# Editing a minibinder against an archaeal methyltransferase domain

Target, an archaeal methyltransferase small domain-containing protein: MTYEPQEDSYLLLEYVKQLAYGKVLDMGAGSGILAKQAVYSQQVEEVVAVDIDEQSIEELNRDDIKGLRAFQSNLFANITEKFDTIVFNPPYLPKDEKDEDIALDGGVKGYEVIEMFLKNAKKHLKPAGIILMVFSNRTGKKEIDKIIKREGYRFELLEKKSLDFFEELYVYKIVTK

Starting binder, 65 residues: MSIFEQIEELVRNIPGLTDEKRAKFAQGAREAEANGDRAELRRLARILLRMRVEAEAEQAEAQSQ

Structure prediction before any mutation:
């Protein structure tokens, strides 16, 4: 059985449909499945989609969806706005697509991107704003839970889903304390 | 060392893997290798590397108690 790279996006989508509201940021939008669905939700006013990959952004903008703006950004580097909802499906793999040496992969802790995201996300949240995030137990759940608390947030586990090869996905709702 | 061989080494050496988990990864890797599915081999290897990181972190936490 081959791992389906969209499983985490579909799981997160269930909660985006239920909980996303107001001005929404889809960080790491990829193909735009979350952003495209969010923009049609009644409680969502507009969606900003960002990704470090310019080709993904170009393809998403080709659809010219009303209420959806997309542009390139490395996390919050090109973002100055604040949001009611931030949606984040962090990358599961390193962004360097030519990594052929597994030993080099093992030197990177999986939660570092999430840590950088959380350190900067608070200043981009409107009052009462929420973060919806999905991640795998293999990204370092204990470390992520510690980082969330350390950075002045609290979280609620919305769902845990078991995948092949003993992987588990977690969907968190994260808010400022 | 090939990705497949690295998976075999990880399967043997990660502390705390159950026999069920070792067998599952070994079979998955053999199937991916037979099919020439390099993307699957890389995915399995990365899961195993993260499992090793978790095993090491658990050992470190247990030592602090």
């Amino acid at each position: 059985m081959t791992y389906e790279p969209q499983e985490d996006s579909y799981l997160l989508l269930e909660y985006v449909k239920q909980l996303a509201y107001g001005k929404v940021l889809d960080m790491g939008a990829g193909s735009g499945i979350l952003a495209k669905q969010a923009v049609y939700s009644q409680q969502v006013e507009e969606v900003v989609a960002v990704d470090i990959d310019e080709q993904s952004i170009e393809e998403l903008n080709r659809d010219d969806i009303k209420g959806l703006r997309a542009f390139q950004s490395n996390l919050f580097a090109n973002i100055t706005e604040k949001f009611d909802t931030i949606v984040f499906n962090p990358p599961y793999l390193p962004k360097d697509e030519k990594d052929e040496d597994i030993a080099l992969d093992g030197g990177v802790k999986g939660y570092e991107v999430i840590e950088m995201f959380l350190k900067n996300a608070k200043k981009h949240l409107k009052p009462a704003g929420i973060i919806l995030m999905v991640f795998s137990n293999r990204t370092g759940k204990k470390e992520i839970d510690k980082i969330i608390k350390r950075e002045g947030y609290r979280f609620e586990l919305l769902e845990k889903k078991s995948l092949d090869f003993f992987e588990e996905l977690y969907v968190y709702k994260i808010v400022t304390k | 060392m090939s990705i497949f061989e690295q998976i075999e080494e990880l399967v043997r050496n990660i502390p705390g893997l159950t026999d069920e988990k070792r067998a599952k990864f070994a079979q998955g890797a053999r199937e991916a290798e037979a099919n020439g599915d390099r993307a699957e081999l890389r995915r399995l290897a990365r899961i195993l590397l993260r499992m090793r990181v978790e095993a090491e972190a658990e050992q470190a936490e247990a030592q602090s108690q």

The site on the target took in a largely acidic loop from Tyr92 to Ala103, the region around Lys109, Arg138 and Glu143, and the stretch from Leu163 to Glu167. All structures and outcomes here were computed, and none was measured in an assay.

Each mutant was made from the incumbent, the best design so far, and compared with it. The first incumbent was the starting binder, which could not be placed reliably on the target.

## K21L

K21L, in binder helix 2, underperformed in silico and was dropped. Leucine replaced a charged side chain with a greasy one, but neither version had a dependable pose, so contacts could not explain the result.

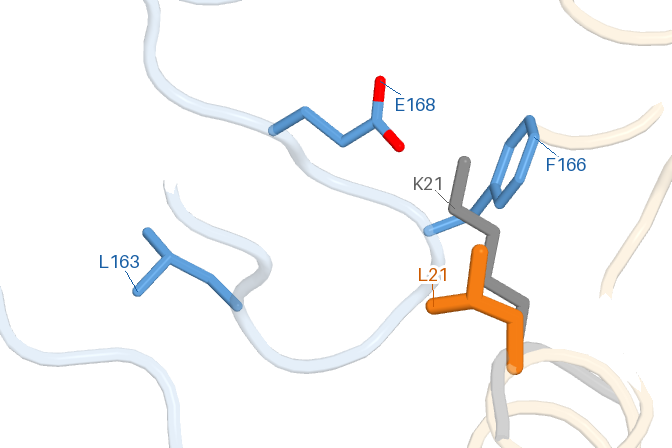
K21L near target Leu163, Phe166 and Glu168, with the old binder laid onto the new pose (old side chain gray, new orange, target residues blue). Here and below, any dashes link polar atoms that lie close in one sampled model; the text counts only contacts that most of the models share.

## E40M and M51F

With E40M and M51F, both in helix 3, the mutant ranked far higher and became the incumbent. A defined pose emerged, with binder Phe51 against target Phe166, while binder Met40 made no consistent contact. Either the added ring or the loss of a negative charge near an acidic surface might have helped; this mutant could not separate them.

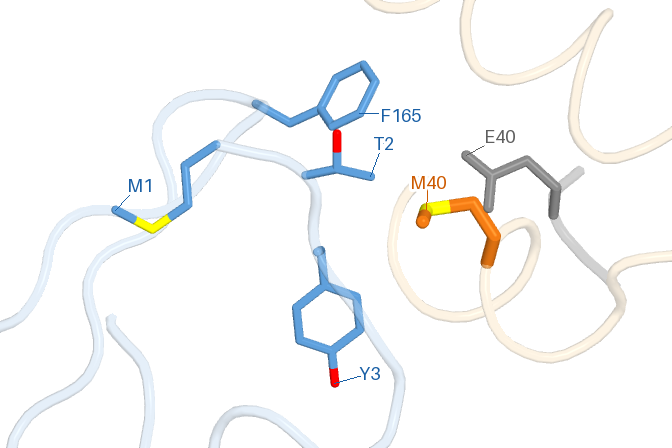
E40M with target Met1, Thr2, Tyr3 and Phe165.

## K21R

K21R gave a poorer predicted binder and was not kept. Arginine lay against target Phe166 just as lysine had. Elsewhere, binder Arg43 gained packing on target Tyr92, and binder Gln6 lost its hydrogen bond to the target's Glu100 backbone. Keeping the charge was not enough, though the contacts offered no clear reason.

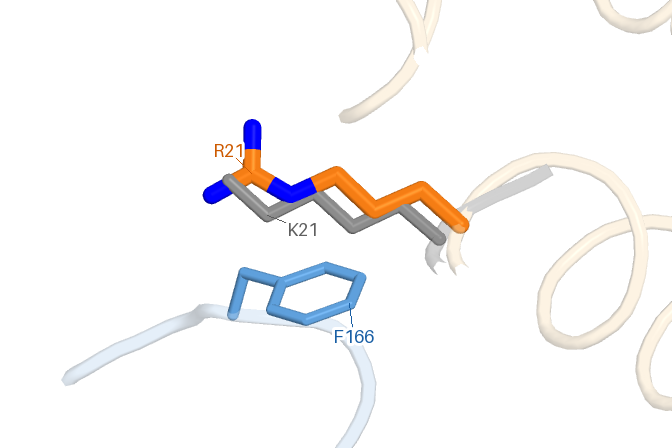
K21R beside target Phe166.

## S2K and K24W

Pairing S2K, at the binder's N terminus, with K24W in helix 2 ranked far lower, leaving the incumbent in place. Ser2 had only grazed target Glu100, whereas Lys24 had rested on target Phe165. The mutant had no reliable pose. Tryptophan may have been too bulky to replace lysine's slender chain, but the edits were not tested apart.

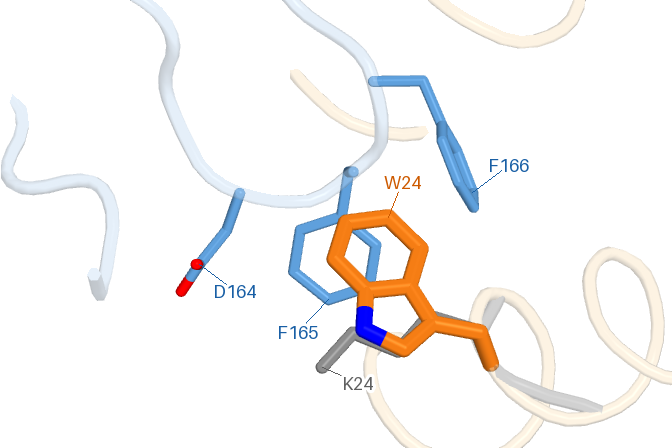
K24W with target Asp164, Phe165 and Phe166, the mutant laid onto the earlier design's pose.

## I47Y

I47Y, in helix 3, underperformed by a wide margin in silico and was discarded. Ile47 had packed against target Arg138 and Glu167, and with tyrosine the pose became uncertain. The space between those long side chains probably suited a compact aliphatic group better than a phenol ring.

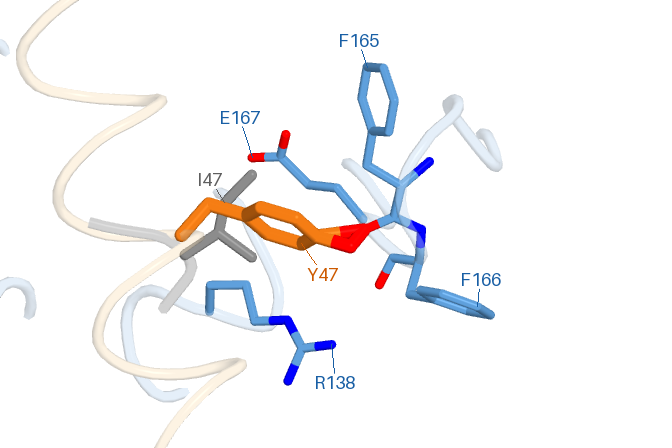
I47Y among target Arg138, Phe165, Phe166 and Glu167.

## F25I

The F25I mutant was a far poorer predicted binder and was set aside. Phe25, in helix 2, had contacted both target Phe165 and Phe166, while the isoleucine version found no convincing placement. A shorter, branched side chain presumably could not reproduce the ring's reach and flat face.

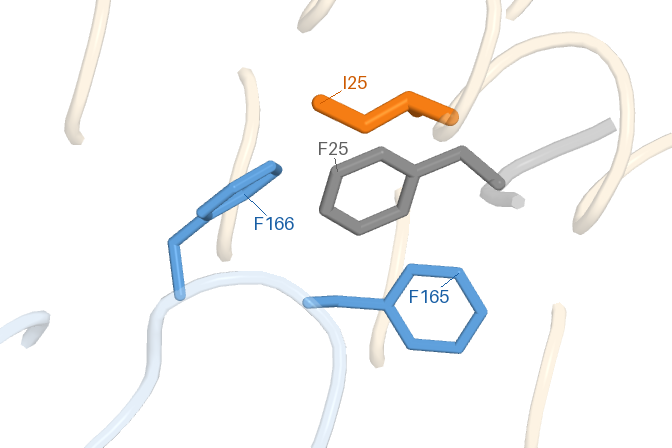
F25I beside target Phe165 and Phe166.

## L44F and R46D

L44F and R46D, both in helix 3, together ranked far lower and were not adopted. Leu44 had packed on target Phe165, and Arg46 had lain along target Tyr92 and Leu93, hydrogen-bonding to the tyrosine. No trustworthy pose remained. Crowding by phenylalanine and repulsion between aspartate and the acidic loop were both plausible causes.

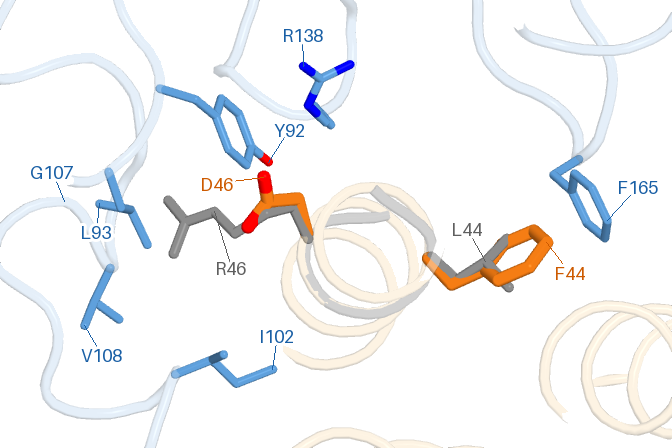
R46D and L44F with target Tyr92, Leu93, Ile102, Gly107, Val108, Arg138 and Phe165, the mutant laid onto the earlier design's pose.

## F25W and A45I

Combining F25W with A45I in helix 3 underperformed severely in silico, and the incumbent stood. Phe25 had engaged the target's phenylalanine pair, and Ala45 had just brushed target Ile102. With both side chains enlarged, the binder lost its defined pose. Either might have overfilled its space.

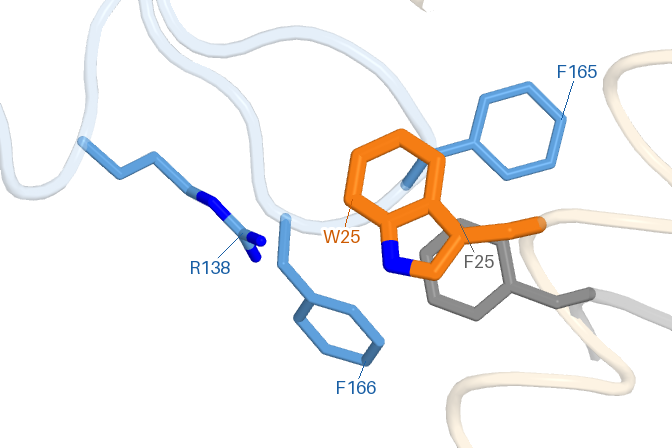
F25W with target Arg138, Phe165 and Phe166.

## K24P and R50K

K24P with R50K produced a much poorer predicted binder, which was dropped. Lys24 had contacted target Phe165, while Arg50, in helix 3, had packed on target Arg138 and formed a salt bridge with Glu143. The mutant could not be placed with confidence. Proline lacks a backbone NH and may have disrupted helix 2, but its effect was not isolated.

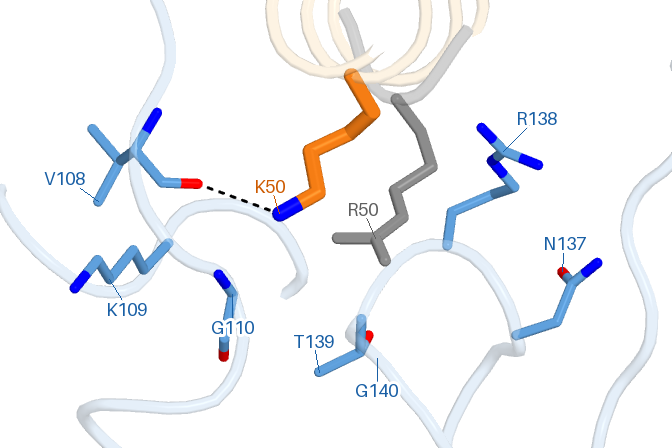
R50K near target Val108, Lys109, Gly110, Asn137, Arg138, Thr139 and Gly140.

## F51M

The reversion F51M ranked about level, so the incumbent kept Phe51. Methionine packed on target Arg138, where the ring had met Phe166. Binder Arg50 gained a hydrogen bond to the Arg138 backbone, and binder Ile47 lost contact with that residue. This mutant differed from the start only by E40M, so that edit appeared sufficient for the earlier gain, although Met40's contacts had not shown why.

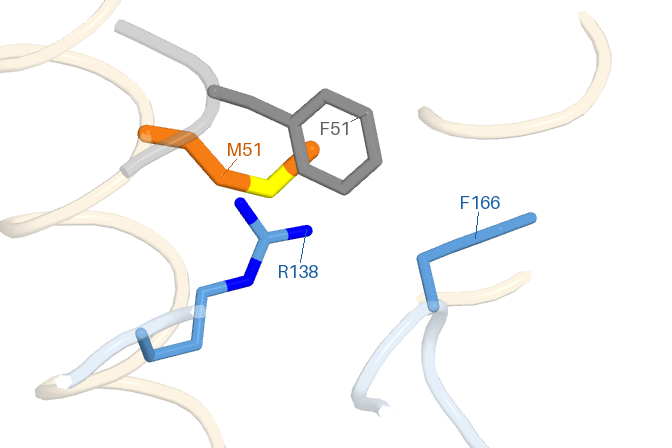
F51M with target Arg138 and Phe166.

## R50G

R50G outperformed the incumbent in silico and replaced it. Glycine gave up the salt bridge to target Glu143 and kept only a glancing contact with target Arg138; binder Ile3 also lost its packing on target Ile102. Those losses did not explain a gain. Possibly, removing a bulky cation beside Arg138 relieved more crowding or repulsion than the salt bridge had been worth.

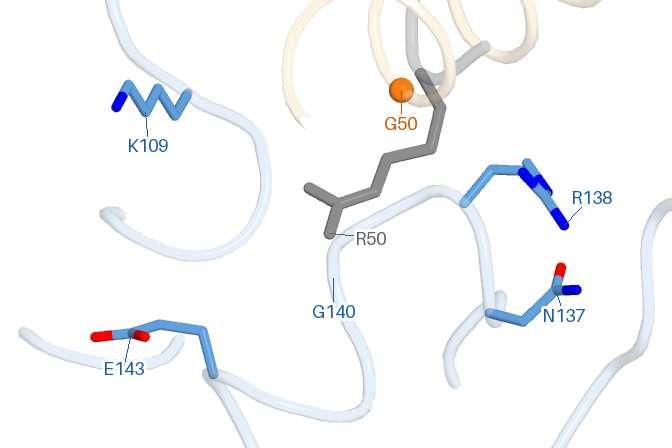
R50G with target Lys109, Asn137, Arg138, Gly140 and Glu143.

## A57D

A57D, late in helix 3, was a better predicted binder and became the incumbent. Alanine had made no steady contact. Aspartate formed a salt bridge with target Lys109 and a hydrogen bond with target Tyr111, which apparently outweighed its closeness to the like charge of target Glu143.

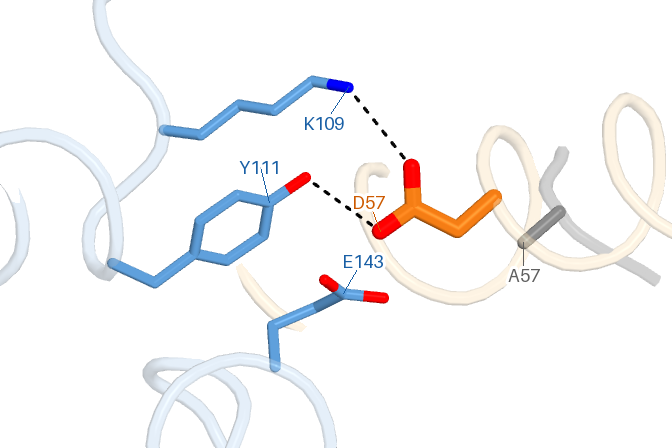
A57D with target Lys109, Tyr111 and Glu143.

## F25V

F25V ranked far lower and was rejected. Where phenylalanine had packed on target Phe165 and Phe166, valine scarcely reached Phe165. Binder Gln6 and Leu10 picked up target Leu104, but binder Gln6 and Arg38 lost hydrogen bonds to the target's Ala103 and Asp96 backbone, and binder Arg46 left target Leu93. As with isoleucine, a smaller side chain seemed unable to anchor helix 2.

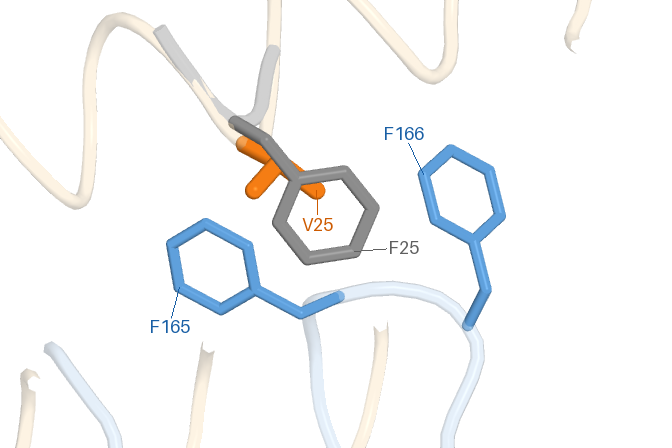
F25V beside target Phe165 and Phe166.

## Q6F and R46W

Q6F, in helix 1, and R46W jointly underperformed by a large margin in silico and were not retained. Gln6 had hydrogen-bonded to the backbone of target Ile102 and Ala103; phenylalanine could only pack against them. Trp46 contacted target Leu93 and Ile102 but lacked arginine's packing on Tyr92 and salt bridge to Glu167.

The pose shifted, and binder Arg38 and Arg42 lost hydrogen bonds to the target's Asp96 and Pro94 backbone. New packing, including binder Glu20 on target Phe166, apparently did not compensate.

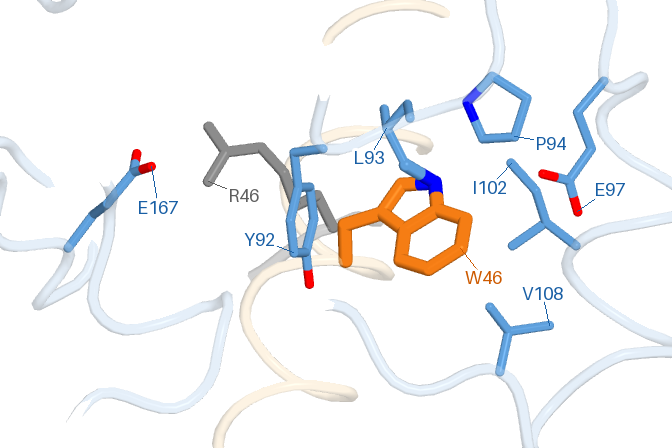
R46W with target Tyr92, Leu93, Pro94, Glu97, Ile102, Val108 and Glu167.

## Q6L and G50W

The mutant carrying Q6L and G50W ranked lower, so the incumbent remained. Leu6 packed on target Ile102 and Ala103 without glutamine's hydrogen bonds. Unlike glycine, Trp50 packed on target Val108, Asn137 and Arg138, and hydrogen-bonded to the Asn137 backbone.

The pose moved again. Binder Arg46 gained a salt bridge to target Glu97, but binder Arg38 and Arg42 lost the same backbone hydrogen bonds, and binder Arg43 approached the like charge of target Arg138. Either edit could have caused the shift.

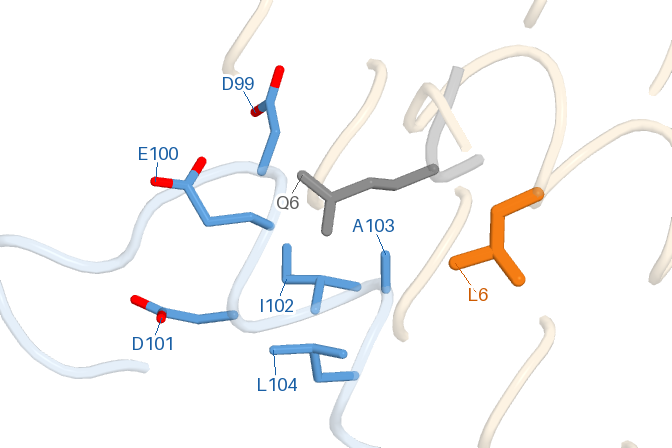
Q6L with target Asp99, Glu100, Asp101, Ile102, Ala103 and Leu104.

## The final design

The best design carried E40M, R50G, M51F and A57D. It ranked far higher than the start and had a confidently predicted interface.

Final binder: MSIFEQIEELVRNIPGLTDEKRAKFAQGAREAEANGDRAMLRRLARILLGFRVEAEDEQAEAQSQ

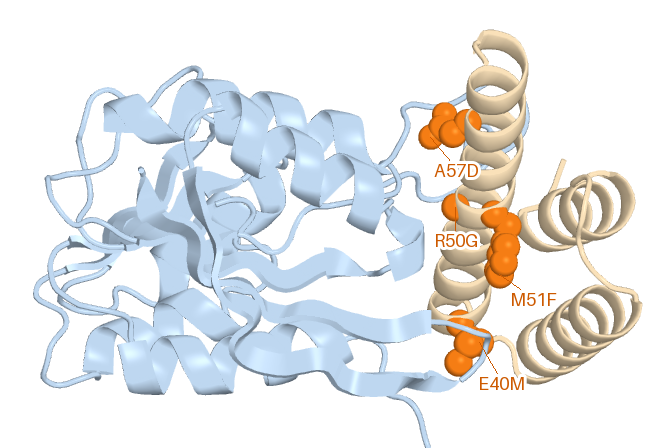
The whole final complex, with the target pale blue, the binder pale orange and side chains that differ from the start as orange spheres.

## What the predictions favored for this target

The predictions favored covering target Phe165 and Phe166 with binder Phe25, supported by Lys21, Lys24 and Leu44, and keeping compact Ile47 against target Arg138 and Glu167. Binder position 40 did better with methionine, which finally packed on target Tyr3, than with glutamate. Position 51 accepted phenylalanine or methionine.

Polar contacts followed the target's charges. Binder Arg38 and Arg42 paired with target Asp99, Arg43 with Asp164 and Glu167, and Arg46 with Glu167, while binder Glu54 and Asp57 met target Arg138 and Lys109. Of these, only Asp57 was tested alone. Binder Gln6 hydrogen-bonded to the backbone of the target's loop, and glycine was the preferred residue tried at binder position 50.

The clearest edits to avoid were smaller aliphatic residues at binder position 25, tyrosine at 47 and, less severely, arginine or leucine at 21. Paired edits also argued, less conclusively, against replacing binder Lys24 or Arg46, making Gln6 hydrophobic, or putting bulk back at position 50.